Side chains at the interface of a minibinder and a DUF4382 protein

The starting design was a 63-residue minibinder set against a bacterial DUF4382 domain-containing protein. All structures and outcomes described here were computed rather than measured, and real binding may differ.

Target sequence: MTTLFTRTLRAATLGLLLSGPMATFAADGALEIETKVPASLSGKLSYASMKYWVEVPGQGNVEIWTDDEAYAALIDLVGTQVSLEGAMVTFTDGSVYFQPKLAKPSTGFTVRKNDEVNFDVLLNGEPLTHHDSYAGVDVAHQFAIQGGQVALIELFSGGVGCPVLYQLVVARQDSPTMISTEFGTCSDQGKLSPEPNGFTLNLPGNPSERWAWDASSLTLHKQS

Starting design: LSNRERLEAPLDRLERKVEEKGEVLFYTPEGYVIIYVDGKYKELRVSPEEKHLREIEDYTNSL

Folding the sequences together gives this model.
Amino acid sequence: MTTLFTRTLRAATLGLLLSGPMATFAADGALEIETKVPASLSGKLSYASMKYWVEVPGQGNVEIWTDDEAYAALIDLVGTQVSLEGAMVTFTDGSVYFQPKLAKPSTGFTVRKNDEVNFDVLLNGEPLTHHDSYAGVDVAHQFAIQGGQVALIELFSGGVGCPVLYQLVVARQDSPTMISTEFGTCSDQGKLSPEPNGFTLNLPGNPSERWAWDASSLTLHKQS
Amino acid sequence: LSNRERLEAPLDRLERKVEEKGEVLFYTPEGYVIIYVDGKYKELRVSPEEKHLREIEDYTNSL
Repeated sequence: MTTLFTRTLRAATLGLLLSGPMATFAADGALEIETKVPASLSGKLSYASMKYWVEVPGQGNVEIWTDDEAYAALIDLVGTQVSLEGAMVTFTDGSVYFQPKLAKPSTGFTVRKNDEVNFDVLLNGEPLTHHDSYAGVDVAHQFAIQGGQVALIELFSGGVGCPVLYQLVVARQDSPTMISTEFGTCSDQGKLSPEPNGFTLNLPGNPSERWAWDASSLTLHKQS
Repeated sequence: LSNRERLEAPLDRLERKVEEKGEVLFYTPEGYVIIYVDGKYKELRVSPEEKHLREIEDYTNSL
């Protein structure tokens, strides 16, 4: 049995032949993990040539290989010194990569995707809250406050009725963590204006909404 | 009514009232709801016990 079929005319073509060229297939089937050895890697995280690297002093640059969701966790760390746990992975063609475990240095708010619909929101690597009803969860912005840290979470439903909602998480040393109810206009056309100590979020809708961090009350406020 | 059912309506009414004021509810892992409306901080216990349900309703009605 051959691999993937090329479809021809639209209407007739389901169940089409599988004996097409092996172009996408053989390369895929030939490149398997040969070895995977636990390791720790420290260095500057960089992005170059559409790839992520750890610049290891005295050893050169090591390319990171991980799944697509874990790459999102690296984007905000580019240019920083990282210390990552993971594995050195060697493929059957002799190529070598570092696969980070969860790809998260334990600084600030991060999101861990456990499967298609299960997400943990972490602070400094420790879980604070969990989502199991969304297709995507991301830290849209985070910032320091006196004695704590705040995250604006963007929640993607994967549906058309309410594509996007938001949630605020406020963590302080001397207070219980506060986790807001979801808010917003269900629009995926929101405009976030991030600031070092806050944000403004403009949401199209009927009516439209503007949300902002209120530094005087240390909480979220809808301005309109 | 179950414990969940006894909490749902009072909390939904509170949430609607707070949203009308331009705010959101916050929940804590310790089982409290936190509200900041009109510059006033309020903390209410999330419990199906009659005393706590009454406190939620009384606060909601004060808004």

The binder lay along the target through a loop and its first strand. Its Gly22, Leu25 and Tyr27 formed backbone-to-backbone hydrogen bonds with target Lys222, Thr181 and Ile179, respectively. Binder Val24 nestled among target Ser180, Phe183, Trp211 and Leu220, and binder Phe26 among target Leu168, Met178, Ile179 and Ser180. Each step below mutated the parent, meaning the best design up to that point.

Step 1. In terms of predicted binding, leucine in place of Glu15, valine in place of Phe26 and phenylalanine in place of Tyr36 were a large setback. In the parent, Glu15 in the helix touched target Thr181, and Tyr36 in the second strand met target Ser217 and Thr219. The variant could not be placed reliably. Losing the Phe26 ring was a plausible cause, though the mutations were not separated.

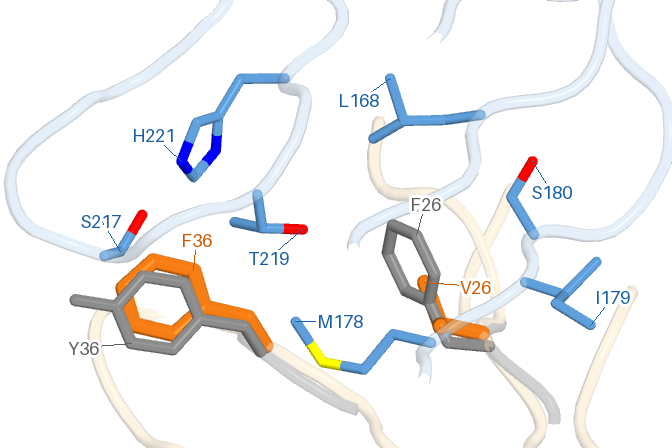
Valine in place of Phe26 and phenylalanine in place of Tyr36 near target Met178 and Thr219, with old side chains gray, new ones orange and target residues blue. Each close-up shows one of several predicted models, with close polar atoms joined by dashes; the text counts only contacts that most of the models share.

Step 2. With tyrosine in place of Glu23, we saw much tighter predicted binding. This loop glutamate had hydrogen-bonded to target His221, whereas tyrosine lay against both His221 and Thr219. Binder Tyr36 meanwhile lost touch with target Ser217 and Thr219. The gain may have come from broader packing, removal of a negative charge, or both. This variant became the parent.

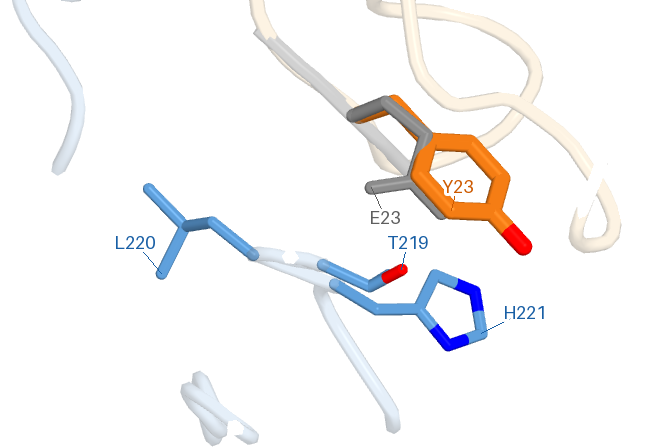
Tyrosine in place of Glu23 beside target Thr219 and His221, with the old binder overlaid on the new pose.

Step 3. Lysine in place of Leu11, tyrosine in place of Gly22 and asparagine in place of Tyr23 were unfavorable for modelled binding. Helix position 11 had no lasting target contact either way. The binder shifted, position 22 lost its backbone bond to target Lys222, and position 23 traded target Thr219 and His221 for Trp211 and Lys222. The altered loop probably fitted less well.

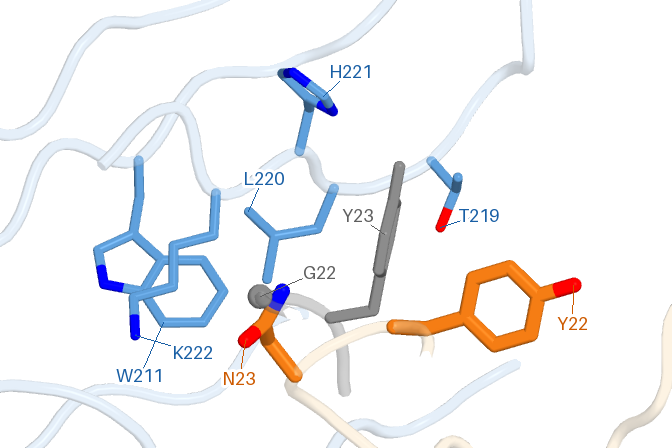
Asparagine in place of Tyr23 and tyrosine in place of Gly22, with target Trp211, His221 and Lys222.

Step 4. With glutamate in place of Asp12, the binder was expected to bind about as strongly as before. Neither acidic side chain at this helix position held a consistent target contact, so the extra length presumably mattered little. The parent kept Asp12.

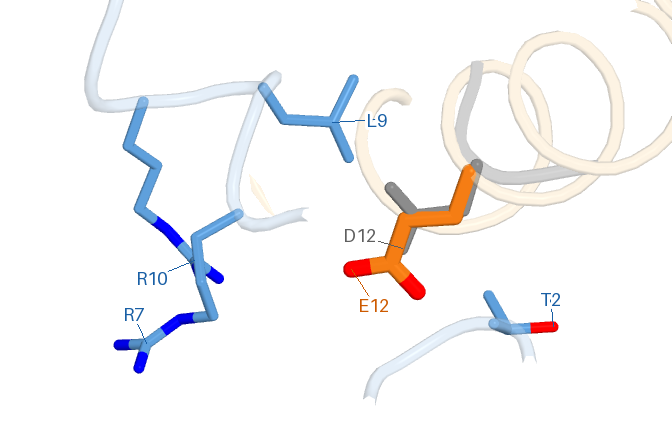
Glutamate in place of Asp12, with target Thr2, Arg7, Leu9 and Arg10.

Step 5. When tyrosine was introduced in place of Phe26, predicted binding was essentially unchanged. The ring still met target Met178, Ile179 and Ser180 but left Leu168, and hydrogen bonds formed to target Trp213 and the Leu218 backbone. These may only have repaid the cost of burying a hydroxyl. Phe26 stayed.

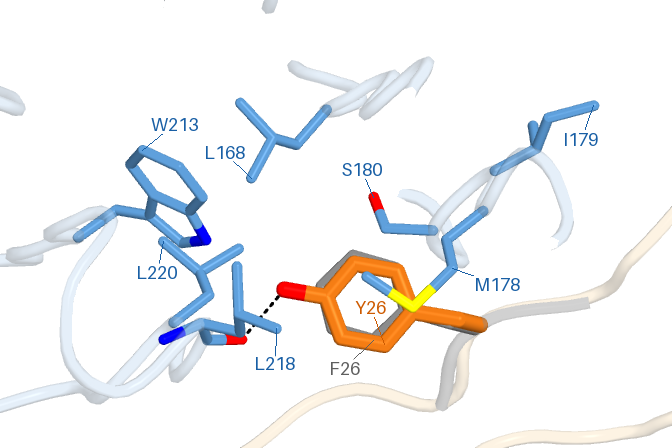
Tyrosine in place of Phe26 among target Leu168, Met178, Trp213 and Leu218.

Step 6. The computed interface with methionine in place of Glu19 and valine in place of Leu25 was likely better than the parent's. Glu19, in the helix, had only grazed target Thr181 and Glu182, while methionine reached target Trp211, an aromatic partner suited to its flexible, nonpolar chain. Val25 kept the backbone pairing with target Thr181 but gave up leucine's packing there. Neither mutation was tested alone, and both were carried forward.

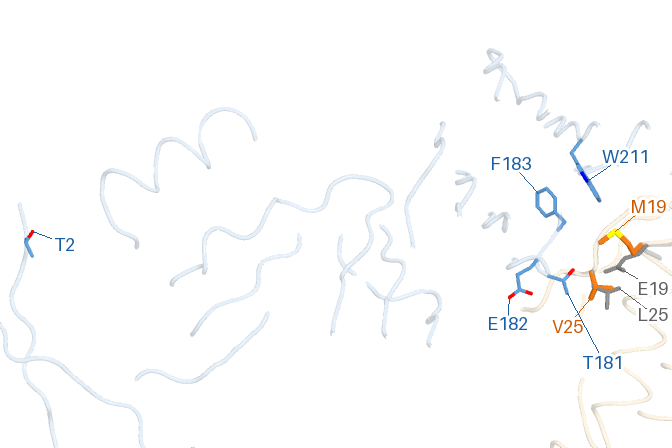
Valine in place of Leu25 and methionine in place of Glu19, with target Thr181, Glu182 and Trp211.

Step 7. For predicted binding, histidine in place of Val25 was a loss relative to the parent. Histidine preserved the backbone bond to target Thr181 and even added packing against it, so the contacts did not explain the decline. Val25 was retained.

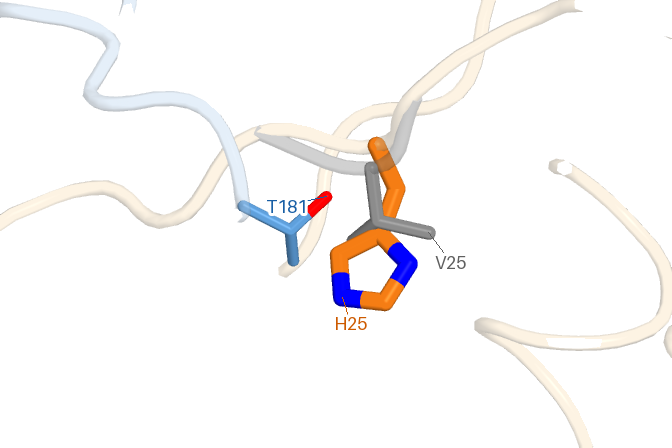
Histidine in place of Val25 beside target Thr181.

Step 8. On putting threonine in place of Gly22, we saw looser modelled binding. Threonine kept the backbone bond to target Lys222, leaned on that residue and hydrogen-bonded to target His221, but binder Val24 lost target Phe183. Glycine allows backbone angles that other residues resist, so replacing it may have strained the loop. Gly22 stayed.

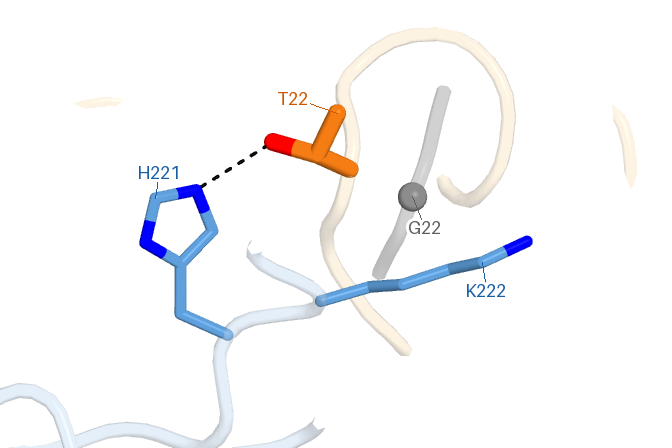
Threonine in place of Gly22 beside target His221 and Lys222.

Step 9. Isoleucine in place of Val25, glutamine in place of Phe26 and threonine in place of Tyr36 were strongly unfavorable for predicted binding. No dependable pose emerged. In the parent, both aromatic rings had touched target Met178, with Phe26 also on target Leu168 and Tyr36 on target Leu218. Polar glutamine probably suited that greasy patch poorly, though its share of the loss was unknown.

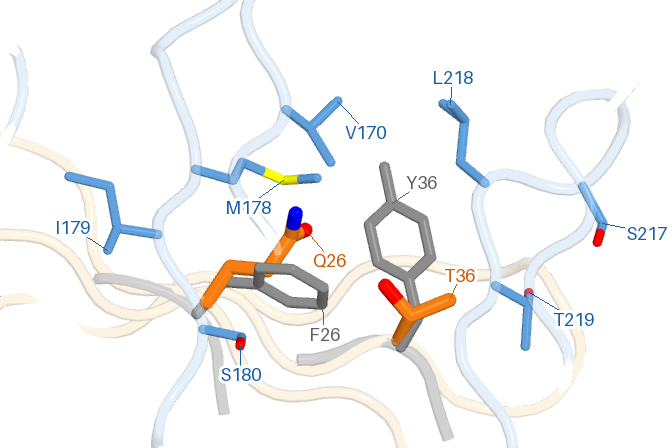
Glutamine in place of Phe26 and threonine in place of Tyr36, overlaid on the parent's pose near target Met178 and Leu218.

Step 10. With phenylalanine in place of Tyr23 and serine in place of Tyr27, the binder was predicted to bind more weakly. Phe23 still covered target Thr219 and His221. Ser27 kept the backbone pairing with target Ile179 and added another hydrogen bond there, but lost the packing on target Thr181. That loss seemed the likelier cause, although the missing hydroxyl at binder position 23 could have contributed. Neither mutation was kept.

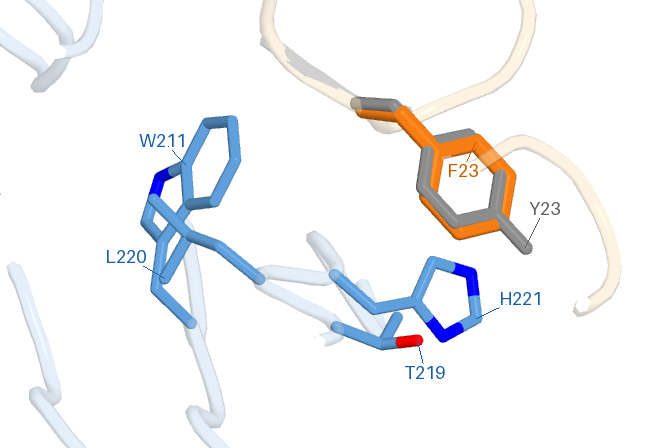
Phenylalanine in place of Tyr23 beside target Thr219 and His221.

Step 11. When glutamine in place of Tyr23 and tyrosine in place of Phe26 entered the parent, computed binding stayed about level. Gln23 exchanged ring packing for a hydrogen bond to target His221. Tyr26 kept phenylalanine's contacts, touched target Thr219 and bonded to the target's Leu220 backbone. Since Tyr26 alone had been neutral, glutamine seemed an adequate substitute here, hinting that step 2 owed something to charge removal. The parent was unchanged.

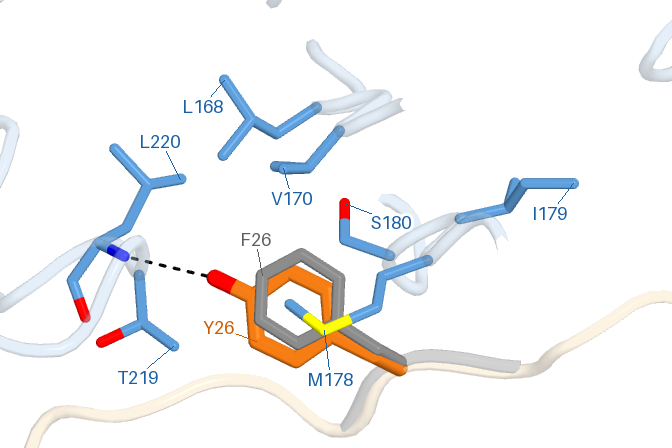
Tyrosine in place of Phe26 among target Leu168, Met178, Thr219 and Leu220.

Step 12. The modelled interface with leucine in place of Phe26 and methionine in place of Tyr27 was likely far worse than the parent's. Leu26 reached target Met178 and Ser180 but no longer Leu168 or Ile179. Met27 held its backbone bond but lost target Thr181. Nonpolar character alone apparently could not replace this pair of rings, and the parent kept both.

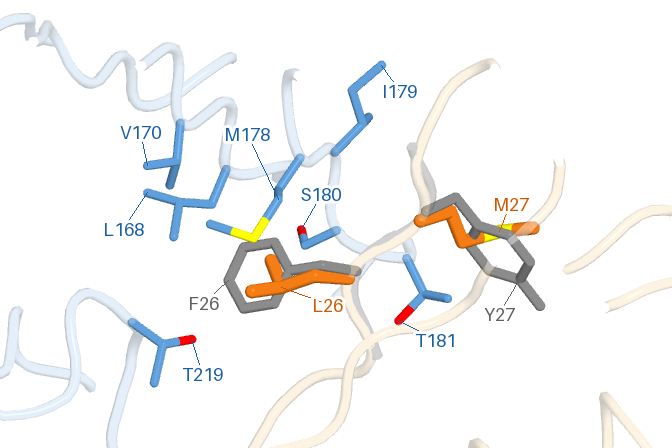
Leucine in place of Phe26 and methionine in place of Tyr27, with target Leu168, Ile179 and Thr181.

Step 13. In terms of predicted binding, leucine in place of Pro10, alanine in place of Val33 and lysine in place of Tyr36 were an improvement over the parent. Lys36 traded packing on target Met178 and Leu218 for a hydrogen bond to the target's Ser217 backbone, and binder Met19 gained target Phe183. Positions 10 and 33 had no persistent target contact before or after, although removing proline may have steadied the helix. The credit could not be divided, and all three were carried forward.

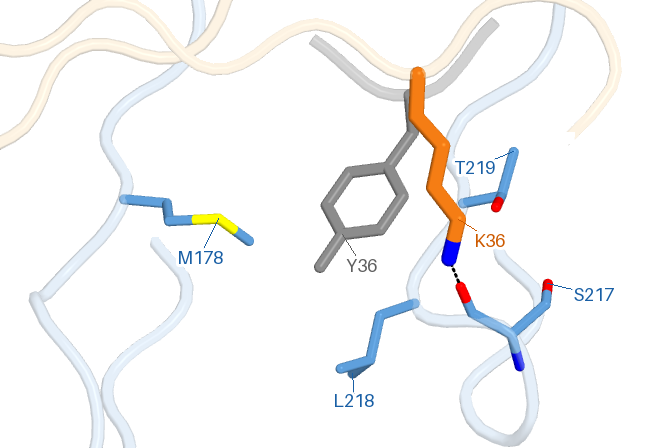
Lysine in place of Tyr36 near target Met178, Ser217 and Leu218.

Step 14. With valine in place of Met19, asparagine in place of Gly22 and glutamine in place of Tyr23, we saw looser predicted binding. The shorter Val19 lost target Phe183 and Trp211 and only brushed Lys222. Asn22 kept the backbone bond, and Gln23 again bonded to target His221. Given steps 8 and 11, losing methionine or glycine seemed more costly than losing tyrosine. The parent stood.

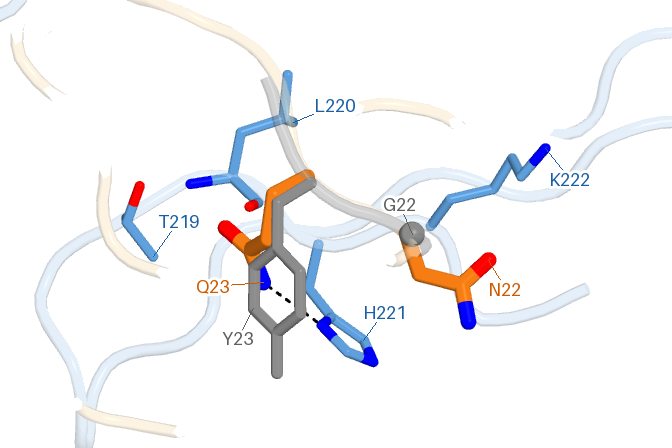
Glutamine in place of Tyr23 and asparagine in place of Gly22 near target His221 and Lys222, with the old binder overlaid on the new pose.

Step 15. Leucine in place of Phe26 and arginine in place of Lys36 were unfavorable for computed binding. Leucine again fell short of target Leu168. Arginine kept the positive charge but lost the bond to target Ser217, merely skimming that region. Either loss could have been responsible, and neither mutation was kept.

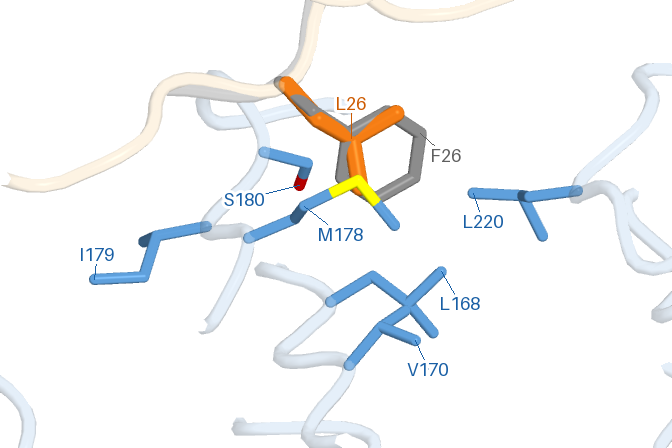
Leucine in place of Phe26 among target Leu168, Met178, Ile179 and Ser180.

The best design overall came from step 13, with a confidently modelled interface and far better predicted binding than the start. It carried Leu10, Met19, Tyr23, Val25, Ala33 and Lys36.

Final design: LSNRERLEALLDRLERKVMEKGYVVFYTPEGYAIIKVDGKYKELRVSPEEKHLREIEDYTNSL

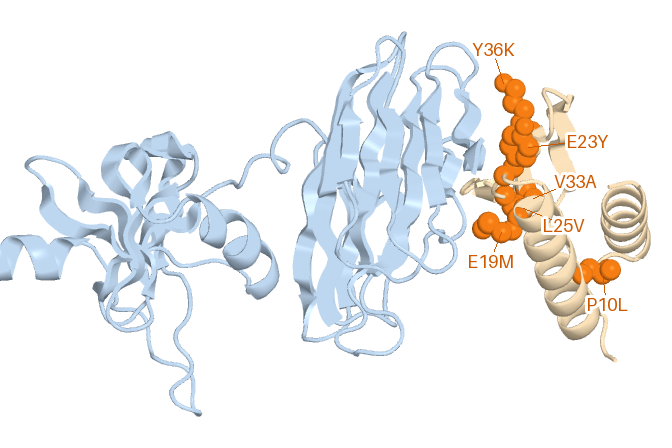
The whole final complex, with the target pale blue, the binder pale orange and side chains that differ from the start as orange spheres.

Against this target, the predictions favored backbone pairing from binder positions 22, 25 and 27, surrounded by largely nonpolar packing. They favored an aromatic ring at 26 for the patch around target Met178, tyrosine at 27 over target Thr181, and glycine at 22. At 23, beside target His221, they preferred tyrosine to glutamate, with glutamine tolerated in one combination. Binder Val24, never varied, sat centrally. Methionine at 19 against target Phe183 and Trp211, valine at 25 and lysine at 36 were favored as parts of combinations.

The predictions argued against replacing Gly22, putting histidine at 25, or combinations that removed the ring at 26 or 27. Extra hydrogen bonds or contacts did not by themselves ensure better predicted binding.